The binder, a nanobody, covers a glycine- and proline-containing loop on a HEPN domain-containing protein, along with parts of the neighboring helices. This surface offers exposed backbone, a nonpolar patch and several charged side chains.

Target sequence: MYEKGRSFVMAGGLVKAYEGHRFVYLHLLCQGLECIGKALLLAHDYGKYEPILRKDFGHDLEVLVAEVDRNAGGPFLSSQSTSELKLLNAYYKRHMLRYGDAGDFNKESLQVCADHLHSDLVNCLTELNEIFATEKGDA

Starting nanobody sequence: QLQLVESGGGLVQAGGSMRLSCAASGSIIGYVMGWHRQAPGKQRELVAAIDDEYIFYDDSVKGRFTISRDNTKNTVYLQMNSLKVEDTAVYYCARRQARKVAAPLYWGQGTQVTVSS

Co-folded model of the target and the binder:
């Protein structure tokens, strides 16, 4: 779960660096956050979260982050990242970043910056790499 | 050596109000401060949290509880209004490093809050 999330964030960084499609960049960041958030829930209490995640909470990233915040004893993301996520999540939870109508995206949502969210995810990966890397080595 | 000392708990009738305080032995700036509660037979749960940028409330207390802090006194408060029997628990103050999602929580000793019908 964690390594999949890390790979999505890294892939998003490459898409942005090579001037790839903006929808792909945004979608990869959202997928990365989803996987990292779920990995944090499972690491916190596997017995509680494994059956819940199996039922598929949908793709509501705000619900996921709120649950991570609950376990961590406070906010996971910065206020700027939370504002960016709120706008992105409106599209992500409806799969619009993957299959979205170009007309709808050209109006408002794709003017949203994801720079703070991207930066927070990279910082989070720096914190978590040592913790989850040893788990991978045990496989 | 961090010390967190909770105070203000006790017995209160349903519909009443109570204010909890948590005095820290060190600075709270740059940290996430939180109130957690543990009802009998249940897991300890986050109620509210505050850092330099953000405030979190659990849905069960939103609109009834207010978290605040005084950085000059290194103290965090929980104002609890419209109390319900379901709010009965031991309330714990906690501190975590901000921006470090996996950093350890440091706990106070707890204060009992009992809401009678």
């Amino acid at each position: 779960m964690y390594e999949k999330g890390r790979s999505f964030v890294m892939a998003g960084g490459l898409v942005k660096a090579y001037e790839g499609h903006r929808f792909v960049y945004l979608h990869l960041l959202c997928q990365g956050l989803e996987c990292i958030g779920k990995a944090l829930l499972l690491a916190h209490d596997y017995g509680k979260y494994e059956p819940i995640l199996r039922k598929d909470f949908g793709h509501d990233l705000e619900v996921l982050v709120a649950e991570v915040d609950r376990n961590a004893g406070g906010p996971f993301l910065s206020s700027q990242s939370t504002s960016e996520l709120k706008l992105l999540n409106a599209y992500y939870k409806r799969h619009m970043l993957r299959y979205g109508d170009a007309g709808d995206f050209n109006k408002e949502s794709l003017q949203v910056c994801a720079d703070h969210l991207h930066s927070d995810l990279v910082n989070c990966l720096t914190e978590l790499n040592e913790i989850f890397a040893t788990e991978k080595g045990d496989a | 050596q961090l010390q967190l000392v909770e105070s203000g708990g006790g017995l209160v009738q349903a519909g009443g109000s109570m204010r909890l305080s948590c005095a820290a032995s060190g600075s709270i700036i740059g940290y996430v401060m939180g109130w957690h509660r543990q009802a009998p037979g249940k897991q300890r749960e986050l109620v509210a949290a505050i850092d330099d940028e953000y405030i979190f409330y659990d849905d069960s207390v939103k609109g009834r509880f207010t978290i605040s802090r005084d950085n000059t006194k290194n103290t965090v408060y929980l104002q609890m209004n419209s109390l319900k029997v379901e709010d009965t628990a031991v309330y714990y103050c906690a501190r975590r490093q901000a921006r470090k999602v996996a950093a350890p929580l440091y706990w106070g000793q707890g204060t009992q809050v009992t809401v009678s019908s």

All structures here are computed, and every effect on binding is a prediction rather than a measurement. Each variant is compared with the working design, the best one so far, beginning with the starting nanobody.

## Variant 1: F56H

Q: What does F56H do in the binder's CDR2?

A: It is predicted to impair binding. F56 rests against target D69, whereas the histidine variant cannot be placed reliably. A smaller, more polar ring may pack less well here, and F56 stays.

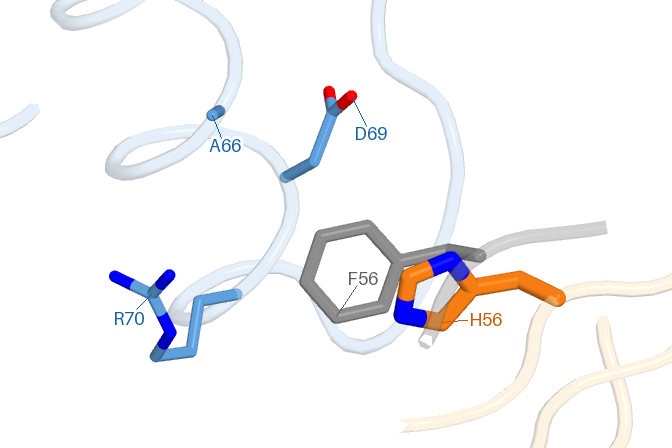
F56H is shown near target A66, D69 and R70, with the old side chain gray, the new one orange and target residues blue. The close-ups each come from a single predicted structure, whose polar contacts are dashed; the text goes by what most predictions agree on, which may be fewer bonds.

## Variant 2: V101P

Q: How does V101P in CDR3 fare?

A: Computed binding is about the same. Proline keeps valine's packing against target L40 and F76 but has no backbone NH, and binder positions 101 and 102 both lose their backbone hydrogen bonds to target E127. Nonpolar fit may matter more here than those bonds. The working design keeps V101.

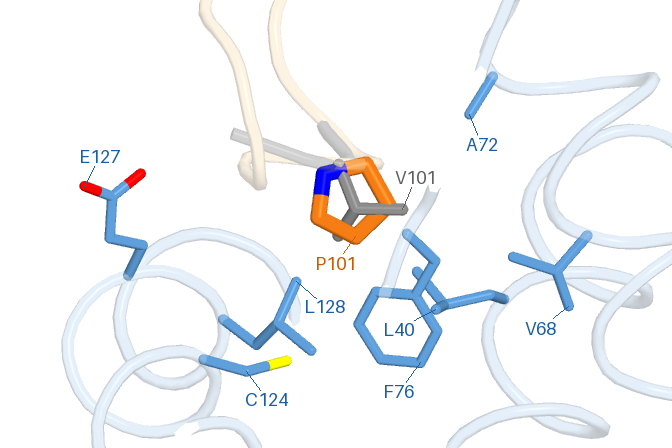
V101P is shown with target L40, F76, E127 and L128.

## Variant 3: V32K

Q: What follows from V32K in CDR1?

A: Computed binding goes down sharply. V32 only grazes target G73, G74 and P75, and with lysine no dependable complex emerges. A long, charged side chain probably fits poorly so near the loop, and the change is dropped.

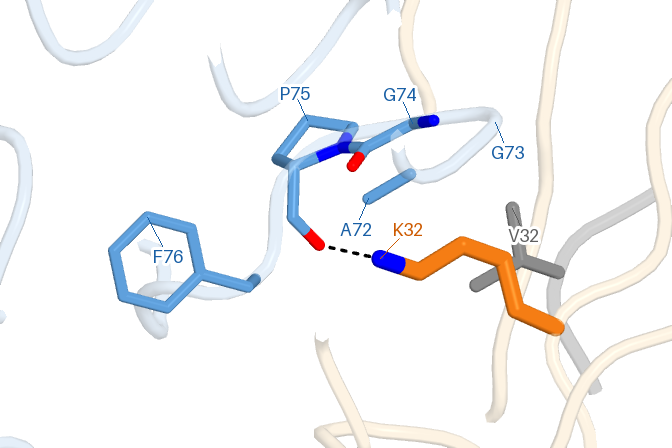
V32K is shown beside target residues A72 through F76.

## Variant 4: F56W

Q: What happens with F56W in CDR2?

A: This variant is predicted to bind more tightly. Tryptophan keeps the contact with target D69 and also reaches target R70 and P75. Its broader ring plausibly bridges helix and loop, outweighing a lost hydrogen bond from binder R99 to the backbone of target L77. F56W enters the working design.

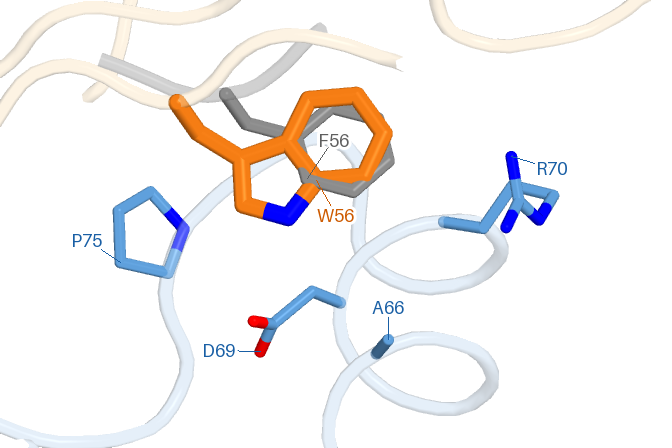
F56W is shown with target A66, D69, R70 and P75.

## Variant 5: R96Y

Q: How does R96Y in CDR3 affect binding?

A: It is predicted to impair binding severely. R96 lies against target A72 and hydrogen-bonds to the backbone of target A72 and P75. The tyrosine variant has no trustworthy placement, perhaps because a rigid ring cannot mimic arginine's flexible reach toward backbone carbonyls. R96 stays.

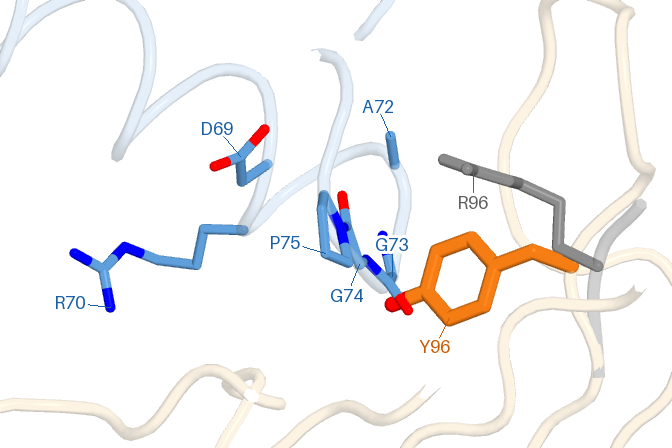
R96Y is laid onto the earlier design's pose, near target A72, G73, G74 and P75.

## Variant 6: L105D

Q: What about L105D, later in CDR3?

A: The variant is predicted to bind far more weakly. L105 covers target G73, while aspartate leaves the binding arrangement uncertain. Glycine offers no side chain to pair with a charge, which may explain the preference for leucine. The change is set aside.

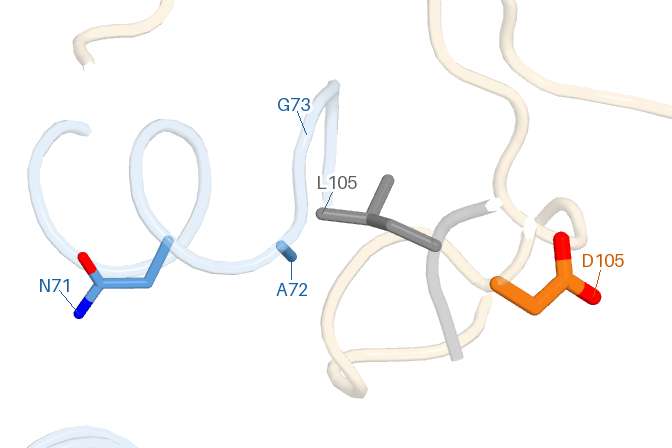
L105D is overlaid on the earlier design's pose, beside target N71, A72 and G73.

## Variant 7: Y54Q

Q: What is the effect of Y54Q in CDR2?

A: Computed binding goes up. Like tyrosine, glutamine sits against target P75 and S79, but it adds hydrogen bonds to target T82 and the target L77 backbone. Binder E53 also gains hydrogen bonds to the side chain and backbone of target S79. A flexible amide seems to suit this polar end of the loop, and Y54Q is carried forward with F56W.

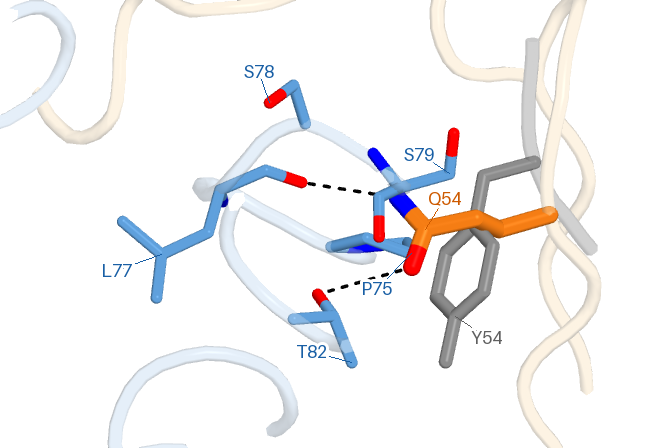
Y54Q is shown with target P75, L77, S79 and T82.

## Variant 8: W56D

Q: How does the design respond to W56D in CDR2?

A: Computed binding goes down steeply. The ring that spans target D69, R70 and P75 is gone, and the complex cannot be modeled with confidence. Aspartate may be repelled by target D69, and the series at this position suggests a need for broad aromatic surface. W56 remains.

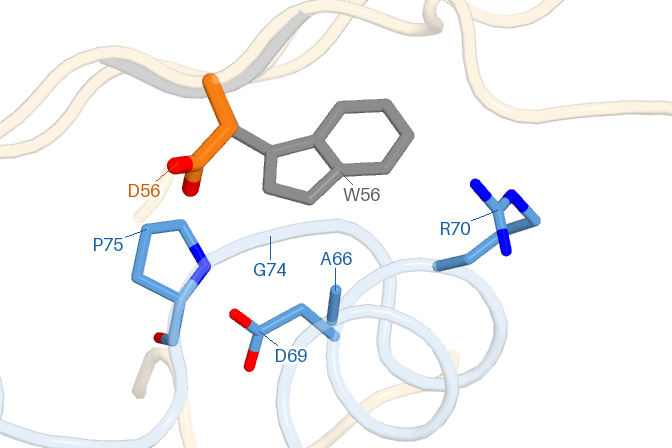
W56D is laid onto the earlier design's pose, near target D69, R70 and P75.

## Variant 9: A98E

Q: What does A98E do in CDR3?

A: Predicted binding is essentially unchanged. Neither alanine nor glutamate makes lasting contact with the target, so the added charge probably has little to act on. The working design retains A98.

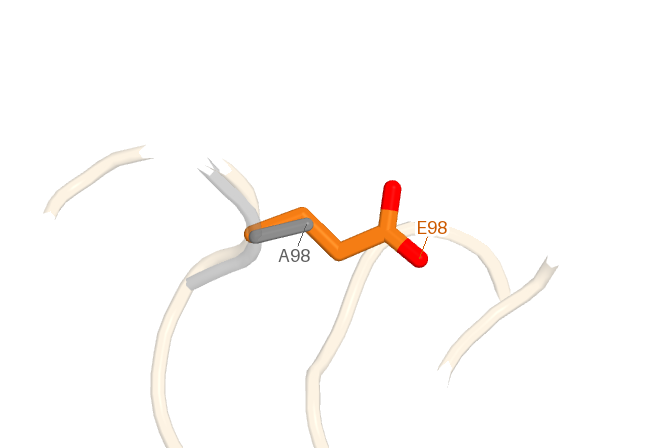
A98E is shown with no target residue close enough to draw.

## Variant 10: R96N

Q: How does R96N in CDR3 compare?

A: It is predicted to bind much more weakly. With asparagine the binder finds no convincing position. The amide can donate hydrogen bonds, but is probably too short to reach the backbone of target A72 and P75 as arginine does. R96 is kept.

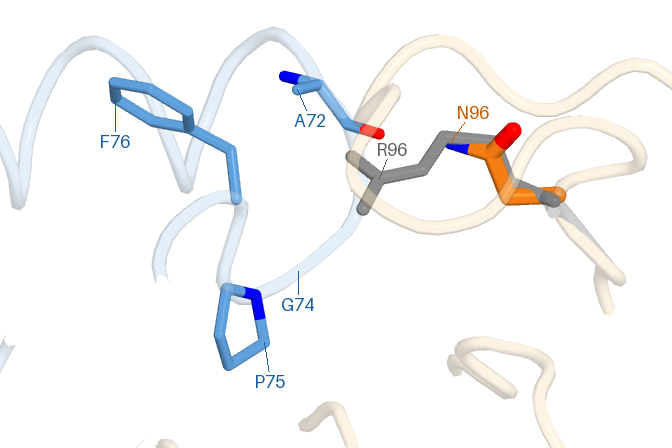
R96N is overlaid on the earlier design's pose, near target A72, G74, P75 and F76.

## Variant 11: D51I

Q: What comes of D51I in CDR2?

A: Computed binding holds roughly level. D51 only brushes target P75, and isoleucine makes no persistent contact. Binder R96 gains a hydrogen bond to the target G74 backbone, while binder E53 loses its bond to the target S79 backbone and binder Q54 its bond to target T82. These shifts may offset one another, and D51 stays.

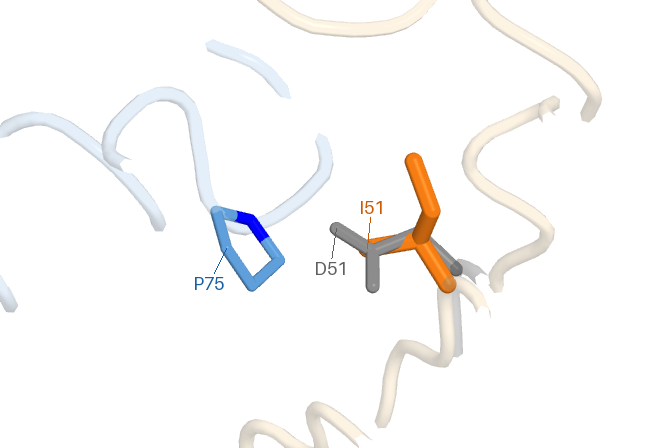
D51I is shown beside target P75.

## Variant 12: V101Q

Q: What happens with V101Q in CDR3?

A: The change is predicted to impair binding greatly. Glutamine keeps valine's contacts with target L40, F76 and L128 and its backbone hydrogen bond to target E127. Elsewhere, binder W56 loses contact with target P75, and binder K100 with target E127. These losses hardly explain so large a drop. Since proline is tolerated, burying a polar amide in a nonpolar patch may be the cost. V101 remains.

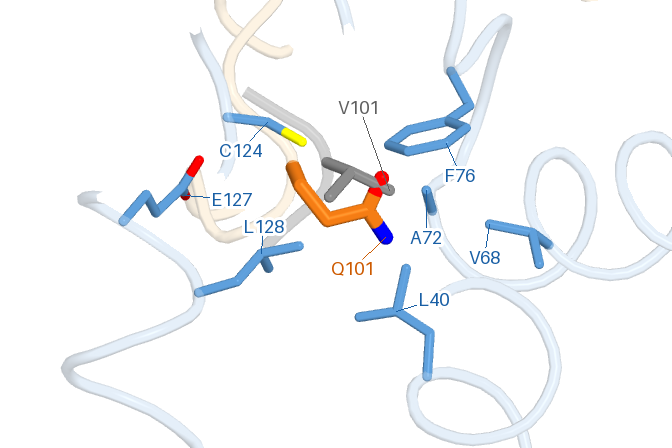
V101Q is shown with target L40, F76, E127 and L128.

## Variant 13: V32Y

Q: How does V32Y in CDR1 fare?

A: This variant is predicted to bind far more weakly. In the working design V32 sits against target G74, but with tyrosine the binder's placement is unreliable. Lysine and tyrosine are both larger than valine, which suggests limited room. Valine is retained.

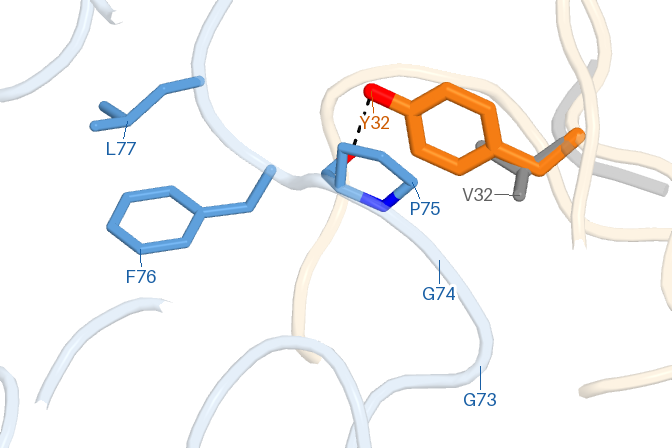
V32Y is shown beside target residues G73 through L77.

## Variant 14: E53D

Q: What follows from E53D in CDR2?

A: It is predicted to improve binding. Aspartate makes the same packing and hydrogen bonds with target S79 as glutamate, so its own contacts do not explain the gain. Binder W56 adds a hydrogen bond to target D69, and binder L105 regains a contact with target G73 lost with Y54Q. Meanwhile, binder V32 parts from target G74, and binder Q54 loses its bond to target T82. The shorter side chain may seat the binder better overall. E53D joins the working design.

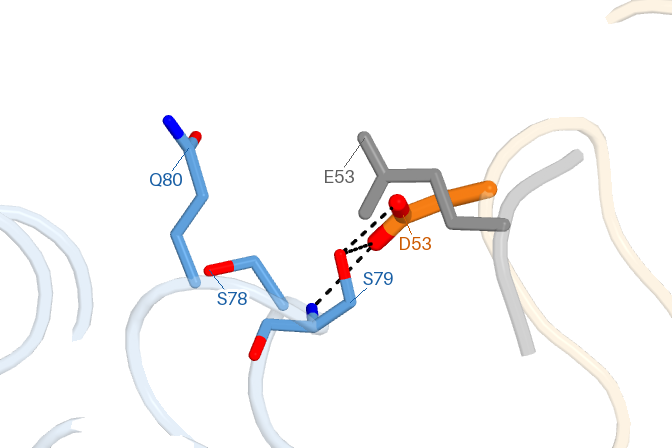
E53D is shown with target S78, S79 and Q80.

## Variant 15: R99S

Q: What is the effect of R99S in CDR3?

A: Computed binding goes down. R99 only skims target S78 and E127, and serine skims just the latter. Binder Q54 recovers its bond to target T82, but binder D53 loses its bond to the target S79 backbone. Binder W56 also loses its bond to target D69 and its packing against target P75. Arginine may therefore help indirectly, and it stays.

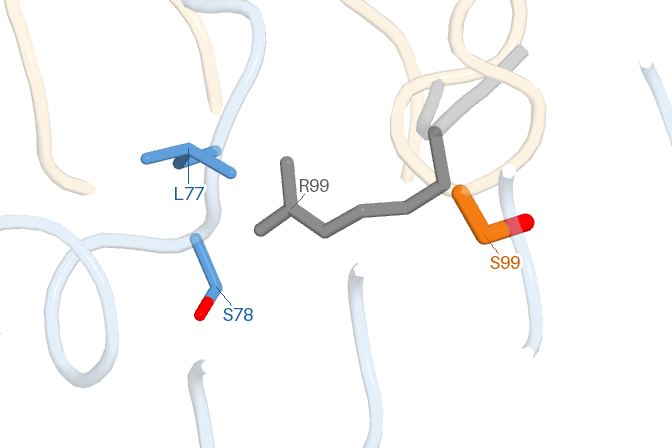
R99S is shown with target L77 and S78.

## The resulting design

The best design overall carries E53D/Y54Q/F56W. It is predicted to bind far more tightly than the start, and its interface is modeled with confidence.

Final nanobody sequence: QLQLVESGGGLVQAGGSMRLSCAASGSIIGYVMGWHRQAPGKQRELVAAIDDDQIWYDDSVKGRFTISRDNTKNTVYLQMNSLKVEDTAVYYCARRQARKVAAPLYWGQGTQVTVSS

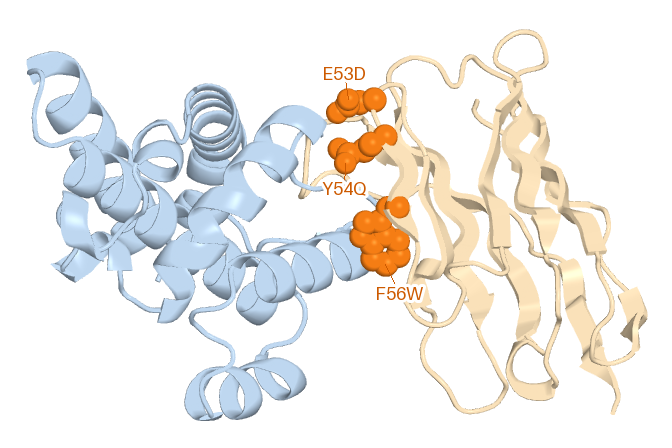
The final complex is shown with the target pale blue, the binder pale orange and the E53D/Y54Q/F56W side chains as orange spheres.

## What this target wants from a binder

In CDR2, the predictions favor a broad aromatic ring at binder position 56, spanning target D69, R70 and P75. They also favor a short acid at 53 and a flexible amide at 54, hydrogen-bonding to target S79 and L77, respectively. In CDR3, they favor arginine at 96 for the target loop's backbone, a compact nonpolar residue at 101 against target L40 and F76, and leucine at 105 over target G73. Arginine is preferred to serine at binder position 99 despite its slight contact. Binder L46, D58, K100 and A102 also meet the target, D58 through a salt bridge to target R70, but no variant tests them.

The predictions argue against bulky residues at binder position 32, histidine or aspartate at 56, tyrosine or asparagine at 96, glutamine at 101 and aspartate at 105.